Nanobody substitutions against an SRPBCC domain-containing protein from Rhodococcus

The target is the SRPBCC domain-containing protein from unclassified Rhodococcus, in the form shown here: MTEKSFRYQIAVADLFSLLISEDAAGQWMGAVVELEPEAGGVVVVAAPGWPVVSGHVESIRQPDSVTFVWRAPDWPGPLRTVITLEPEADGARLRLTETGYGTDDDLLRRRDYLWSHWLVRLAATGAQYRPGGGAGRKYRK
The binder is a nanobody, numbered straight along the chain rather than by an antibody scheme, and the first parent is this sequence: DVQLQESGGGLVQAGGSLRLSCAASGSIFDLLSIGWWRQAPGKEREFVARIDNGTSTRLADSVKGRFTISIDSAENTLALQMNRLKPEDTAVYYCFAIKNYLYWGQGTQVTVSS

Co-folded model of the target and the binder:
Amino acid sequence: MTEKSFRYQIAVADLFSLLISEDAAGQWMGAVVELEPEAGGVVVVAAPGWPVVSGHVESIRQPDSVTFVWRAPDWPGPLRTVITLEPEADGARLRLTETGYGTDDDLLRRRDYLWSHWLVRLAATGAQYRPGGGAGRKYRK
Amino acid sequence: DVQLQESGGGLVQAGGSLRLSCAASGSIFDLLSIGWWRQAPGKEREFVARIDNGTSTRLADSVKGRFTISIDSAENTLALQMNRLKPEDTAVYYCFAIKNYLYWGQGTQVTVSS
């Protein structure tokens, strides 16, 4: 089982929008992401040079919970990834659990490392994203 | 492996039209997704349009009403019809496909003069 707990200085609703936006997820995952943010919606994560991860949104509750069930060809079976957000005084706490590894310790280690990397990048993506004024901010030149 | 080859790029005046084609080496109907991204100089690649599972289309908001995406099943090609082109549409256009991996074409230049 992979478990993560990360704190962000981003409001719950804004952080959640970064999690369920395919454009934003493409940035913090470093991948082409296709995502329909509704129960039963398709999710695809296509990172260059890696087997594609694909599946569906098992459940979603705006603004604080989303669950994916997804797999890649090199996995022994599907993984289930639960993400929940809780408000804190100056932002939000993200909790992640991922299950389904069985006895595949190599997959567990790879996914654990990858989620730590992605959740750090999520902070960087959120820092560039400004509520109200920053939501539509574009690169200059 | 999926091999992709774009064609149909070029120079066009603002308000004009171009049609891009992307030839795929395997059946397009075996792909999870096939579509287009574009990259303007000094910018990140941005999504343009795609077809999921051969039937469901999605376009970026910036091109809705101007661009149309379609599959020619007889030729096994993806097409992007681009109408009412603007200077902001100037970019290298990349065909992409998603199957077991993400595959990219080499890109075709589209230049829209004002």
Structures and outcomes here are all computed: a structure prediction model's view of the interface, not a laboratory assay, settles each comparison.

I'm deciding whether to order the S33H/Y101L candidate. Is it predicted to bind the target better or worse than the parent?

Much worse; predicted binding drops sharply. In the parent, Ser33 in CDR1 hydrogen-bonds to the target's Glu34, while Tyr101 in CDR3 lies against the target's Gly49, Trp50 and Pro51. The model finds no reliable placement for the candidate, so its new contacts can't be read. Leucine is greasy but has no aromatic ring, which may matter beside a tryptophan. The two substitutions came together, so neither can be blamed alone. The parent stays.

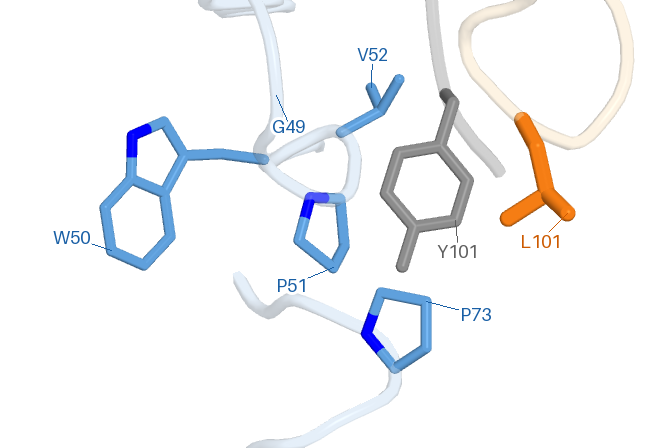
Close-up of Y101L, with the old side chain in gray, the new one in orange and the target's Gly49, Trp50, Pro51, Val52 and Pro73 in blue. The close-ups each come from a single predicted structure, whose polar contacts are dashed; only those that persist from model to model count as bonds in the text.

My supervisor asked me to check L102R. Is this candidate expected to be a better binder than the parent?

No, it is predicted to be a far poorer one. Leu102, in CDR3, sits against Val32 and Ala46 of the target, a small nonpolar patch. With arginine there, the model no longer commits to a docked arrangement. The likely reason is charge: arginine would bring a positive group to a surface that offers it nothing polar in return. This substitution was made alone, so the loss belongs to it. The parent is unchanged.

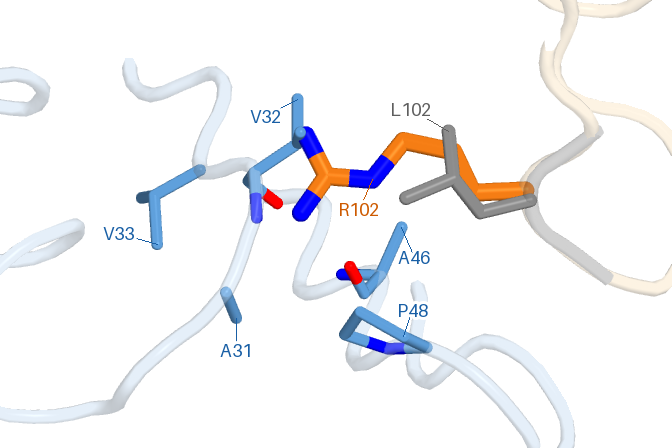
Close-up of L102R, laid onto the earlier design's pose, with the target's Ala31, Val32, Val33, Ala46 and Pro48.

Tell me whether R50L/Y101F is predicted to leave the binder holding the target better or worse than the parent does.

Much worse, by prediction. Arg50 in CDR2 forms salt bridges with the target's Glu22 and Glu34, and Tyr101 covers Gly49, Trp50 and Pro51. No dependable pose emerges for the candidate. Leucine cannot pair with the two glutamates, a probable cost. Phenylalanine keeps the ring and loses only the hydroxyl, but its share of the damage can't be separated out. The parent is kept.

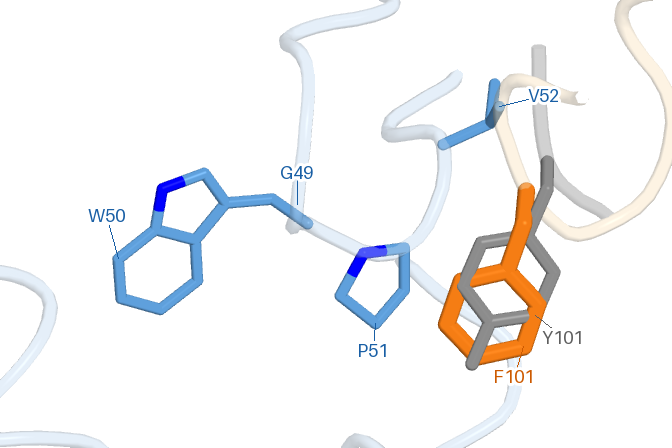
Close-up of Y101F with the target's Gly49, Trp50, Pro51 and Val52.

I'm deciding whether to order the F29S/L32I candidate. Does the model expect it to bind better or worse than the parent?

Better; predicted binding improves. Both positions are in CDR1. Residue 29 has no steady contact with the target either before or after, so serine's effect, if any, is indirect; swapping an unused greasy side chain for a polar one is at least plausible there. Leu32 only grazes the target's Val52 and Ser54, whereas Ile32 also comes lightly near Glu34 and Val44. The pair shares the credit. Both substitutions are carried forward, and this candidate becomes the parent.

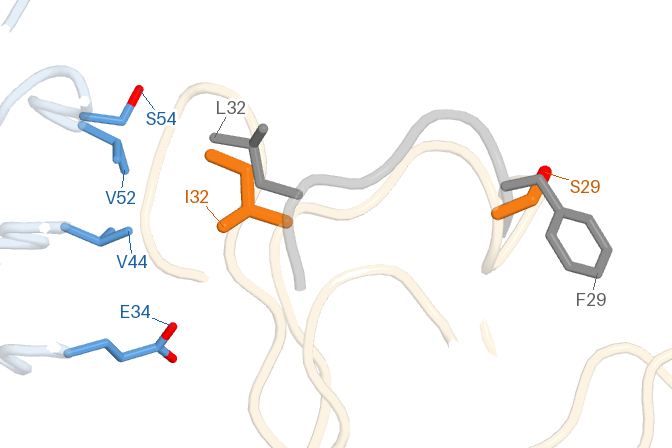
Close-up of L32I and F29S with the target's Glu34, Val44, Val52 and Ser54.

My supervisor wants an opinion on G54R. Is it predicted to be a better binder than the parent?

Yes, it is the better binder by prediction. Gly54, in CDR2, has no side chain to offer and no steady contact with the target. Arg54 forms a salt bridge with the target's Glu36. Opposite charges meeting where nothing was touching before is a sensible explanation for the gain, and no other change clouds it. Arg54 is carried forward in the new parent.

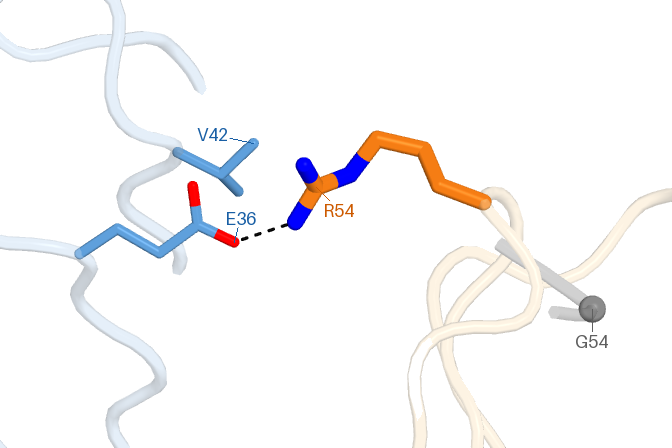
Close-up of G54R, the old binder laid onto the new pose, with the target's Glu36 and Val42.

Tell me whether I32W/L102I is expected to improve on the parent or fall behind it.

It falls well behind in the prediction. In the parent, Ile32 now rests on the target's Val44, and Leu102 covers Val32, Ala46 and Pro48. The candidate has no trustworthy pose. Tryptophan is far bulkier than isoleucine and may not fit at position 32. L102I keeps the same atoms in a different branching, so it looks mild on paper, but the pairing hides what it does. The parent remains.

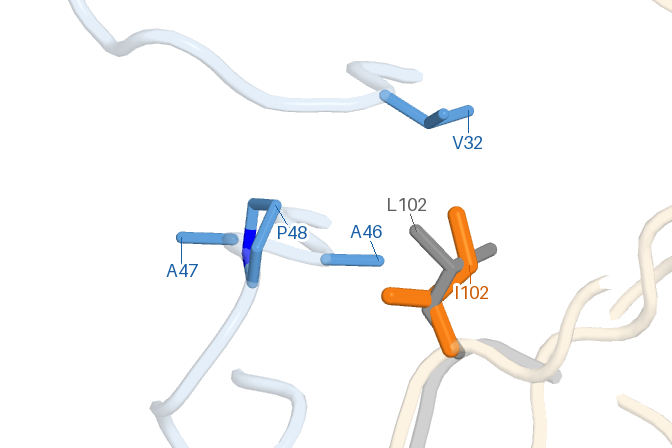
Close-up of L102I with the target's Val32, Ala46, Ala47 and Pro48.

I'm weighing up whether to order R50K/L102F. Is predicted binding better or worse than the parent's?

Far worse. This time the contacts can be read. Lys50 keeps the salt bridge to the target's Glu22 but loses the one to Glu34. Phe102 still covers Val32, Ala46 and Pro48, and adds Ala47. The whole binder shifts, however: Ser33 loses its hydrogen bond to Glu34, Ile98 leaves Val44, and Tyr101 leaves Gly49. Perhaps the larger ring at 102 forces the move, though the lysine could contribute. The parent stands.

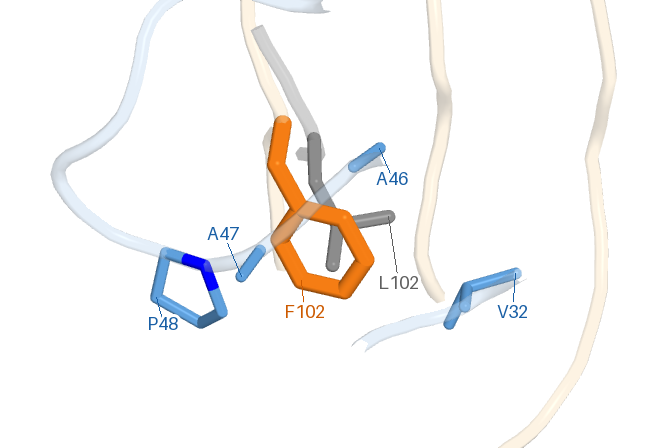
Close-up of L102F with the target's Val32, Ala46, Ala47 and Pro48.

Could you help me check R54A for my supervisor? Is this candidate a better binder than the parent, as far as the model can tell?

No, it is predicted to be a poorer one. Arg54 in CDR2 holds a salt bridge with the target's Glu36; Ala54 reaches nothing steadily. Alanine is short and uncharged, so the lost charge pairing probably accounts for the drop. Being a single substitution, it mirrors the gain seen when arginine replaced glycine here. Arg54 stays in the parent.

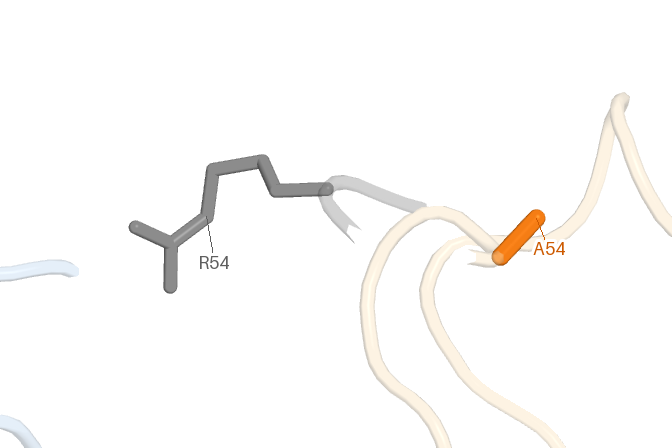
Close-up of R54A, the old binder laid onto the new pose, with no target residue close enough to be drawn.

Tell me whether I32F/I98Y is predicted to leave the binder better or worse off than the parent.

Much worse off. Ile32 in CDR1 touches the target's Val44, and Ile98 in CDR3 packs among Val44, Ala46 and Val52. The model gives no pose worth trusting once both become aromatic. Each new side chain is larger, and tyrosine also brings a hydroxyl to a mostly greasy pocket, so crowding is a fair guess. Which of the two does more harm is unknown. The parent is retained.

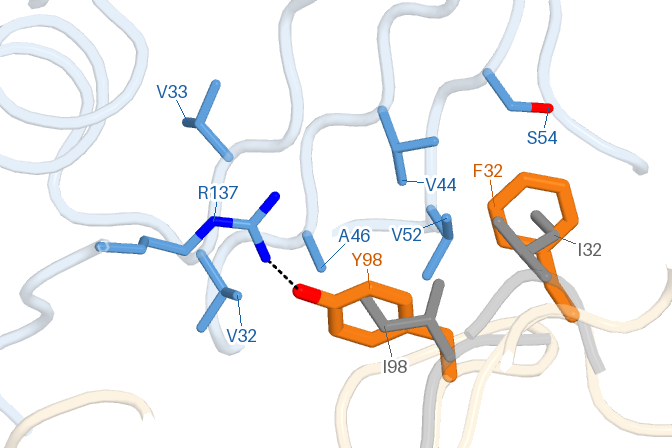
Close-up of I98Y and I32F with the target's Val32, Val33, Val44, Ala46, Val52, Ser54 and Arg137.

I'm deciding whether to order the F96L/Y101R candidate. Should I expect better or worse binding than the parent?

Worse, according to the prediction. Phe96 in CDR3 merely brushes the target's Glu34, while Leu96 settles on Val32; meanwhile the framework residue Trp104 loses its own contact with Val32. At 101, tyrosine's broad contact with Gly49, Trp50 and Pro51 shrinks to a light touch on Gly49, Trp50 and Val52. Losing that aromatic contact is a likely cause, but the substitutions were tested together. The parent does not change.

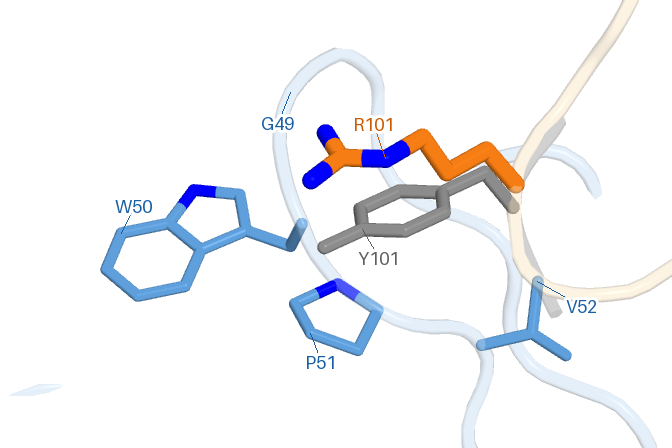
Close-up of Y101R with the target's Gly49, Trp50, Pro51 and Val52.

My supervisor asks about Y101R by itself. Is it predicted to be a better binder than the parent?

No, it is predicted to be much poorer. Yet the contacts look respectable: the Arg101 side chain hydrogen-bonds to the backbone of the target's Gly49 and still lies on Trp50 and Pro51. They don't fully explain so large a drop. One possibility is that arginine's charge has no acidic partner in this loop. The drop is also larger than with F96L alongside, a hint, no more, that leucine at 96 softens it. The parent holds.

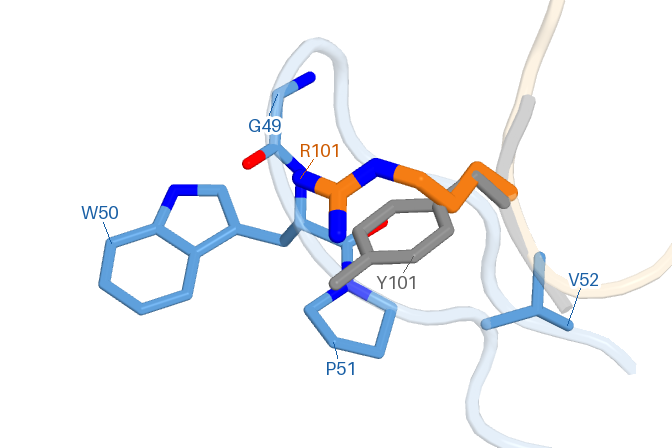
Close-up of Y101R as a single substitution, with the target's Gly49, Trp50, Pro51 and Val52.

Tell me whether R50G/L102M is expected to bind the target better or worse than the parent.

Much worse, on the model's account. Arg50 has its salt bridges to the target's Glu22 and Glu34, and Leu102 has its contact with Val32, Ala46 and Pro48. The candidate's pose is too uncertain to show what replaces them. Glycine has no side chain to pair with either glutamate, which probably hurts. Methionine is still nonpolar, and its part remains unclear. The parent is left as it was.

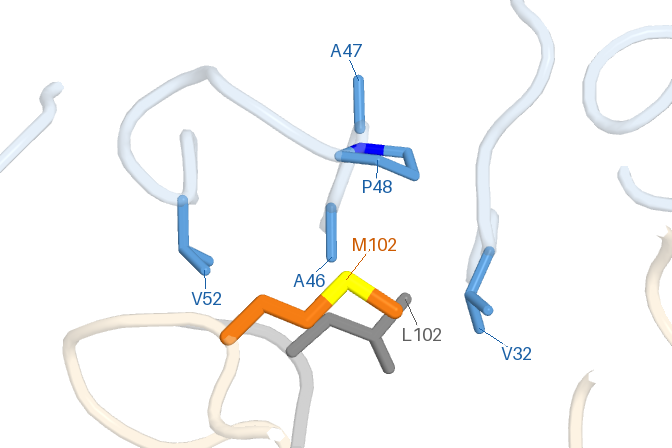
Close-up of L102M with the target's Val32, Ala46, Ala47, Pro48 and Val52.

I'm thinking of ordering R54E/Y101V. Is it predicted to do better or worse than the parent?

Far worse. Glu54 makes no steady contact, so the salt bridge to the target's Glu36 is gone, and a negative side chain now sits in a region where the target is itself negative. Val101 only skims Trp50, Pro51 and Val52, where tyrosine had lain firmly on Gly49, Trp50 and Pro51. Both losses plausibly count, and the pair can't be divided. The parent keeps Arg54 and Tyr101.

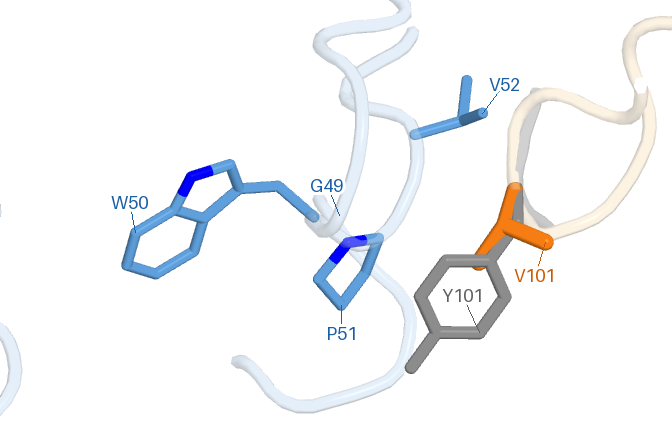
Close-up of Y101V with the target's Gly49, Trp50, Pro51 and Val52.

My supervisor would like to know about I32L/F96M. Is this candidate predicted to be a better binder than the parent?

Yes, predicted binding is better. The direct contacts don't make this obvious: Leu32 gives up Val44 and only grazes the target's Val52 and Ser54, while Met96 lightly touches Val32 as well as Glu34. The clearer gains are at neighbors, with Ile98 now against Glu34 and Trp104 against Tyr139. Flexible methionine may let the surroundings settle, but that is a guess, and the credit is shared. Both substitutions go into the new parent, which returns position 32 to leucine.

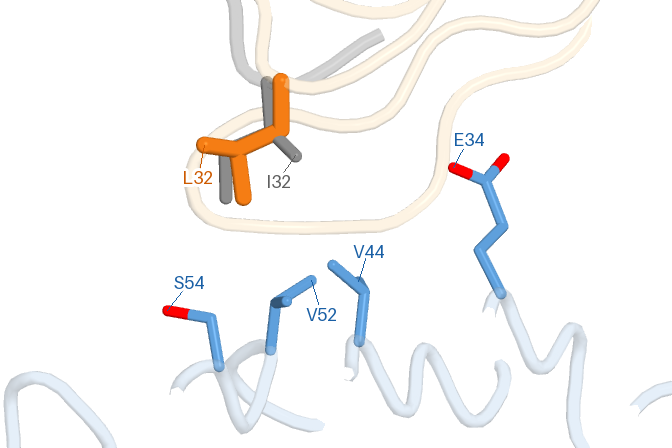
Close-up of I32L with the target's Glu34, Val44, Val52 and Ser54.

Tell me whether Y101R, now made on this newer parent, is predicted to bind better or worse than it.

Much worse. Tyr101 had covered the target's Gly49, Trp50 and Pro51; Arg101 just brushes Val52. The pose shifts, and Arg54 loses its salt bridge with Glu36. Exchanging an aromatic ring for a charged chain again looks unfavorable beside this loop. The parent is not replaced.

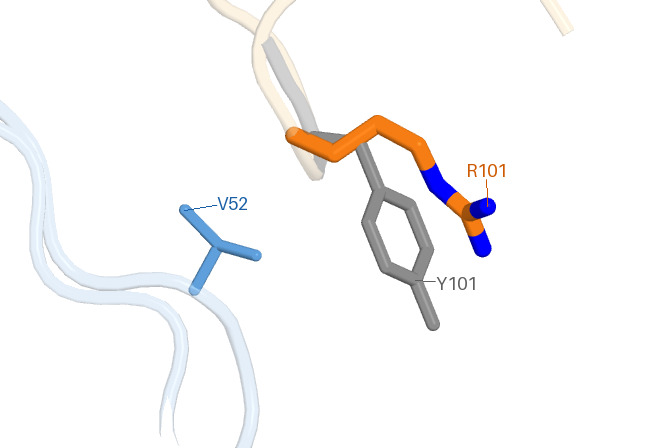
Close-up of Y101R, the old binder laid onto the new pose, with the target's Val52.

So which design ends up best? It is the parent from the I32L/F96M step, which differs from the starting sequence by F29S, G54R and F96M and is predicted to be far better than it: DVQLQESGGGLVQAGGSLRLSCAASGSISDLLSIGWWRQAPGKEREFVARIDNRTSTRLADSVKGRFTISIDSAENTLALQMNRLKPEDTAVYYCMAIKNYLYWGQGTQVTVSS

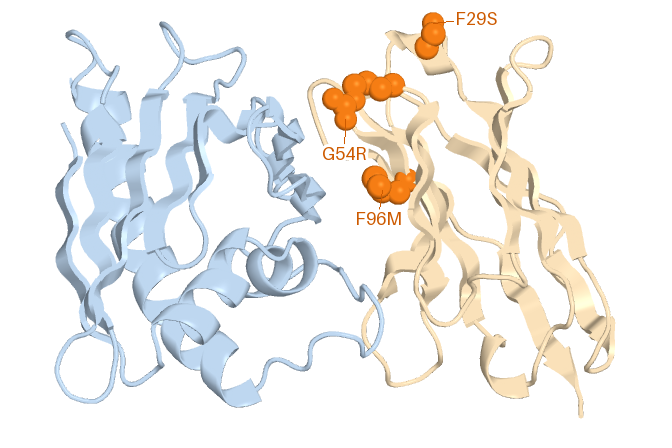
The whole final complex, target in pale blue and binder in pale orange, with the side chains that differ from the start as orange spheres.

What does this target want from a binder, then? The predictions favor positive charge facing its acidic residues. Arg54 has the cleanest support, since adding it alone helps and removing it alone hurts; it answers Glu36. Arg50 pairs with Glu22 and Glu34, and every candidate that replaced it, even with lysine, fared much worse, though always alongside another substitution. Arg58 also bridges to Glu22 but was never varied.

The loop at Gly49, Trp50 and Pro51 favors tyrosine at 101. Arginine alone fails there on two parents; leucine, phenylalanine and valine appear only in losing pairs, so the case against them is softer. Over Val32, Ala46 and Pro48, leucine at 102 is favored. A charge there is clearly bad, and isoleucine, phenylalanine and methionine are doubtful for the same reason of pairing.

Keep Ile98 against Val44, Ala46 and Val52, and Ser33 near Glu34, remembering that each was changed only once, in company. At 32, leucine and isoleucine both occur in improved designs, while tryptophan and phenylalanine occur only in poor ones. Methionine at 96 and serine at 29 are reasonable choices whose separate worth is untested. Above all, avoid placing charge on the greasy patch, or negative charge opposite the target's glutamates.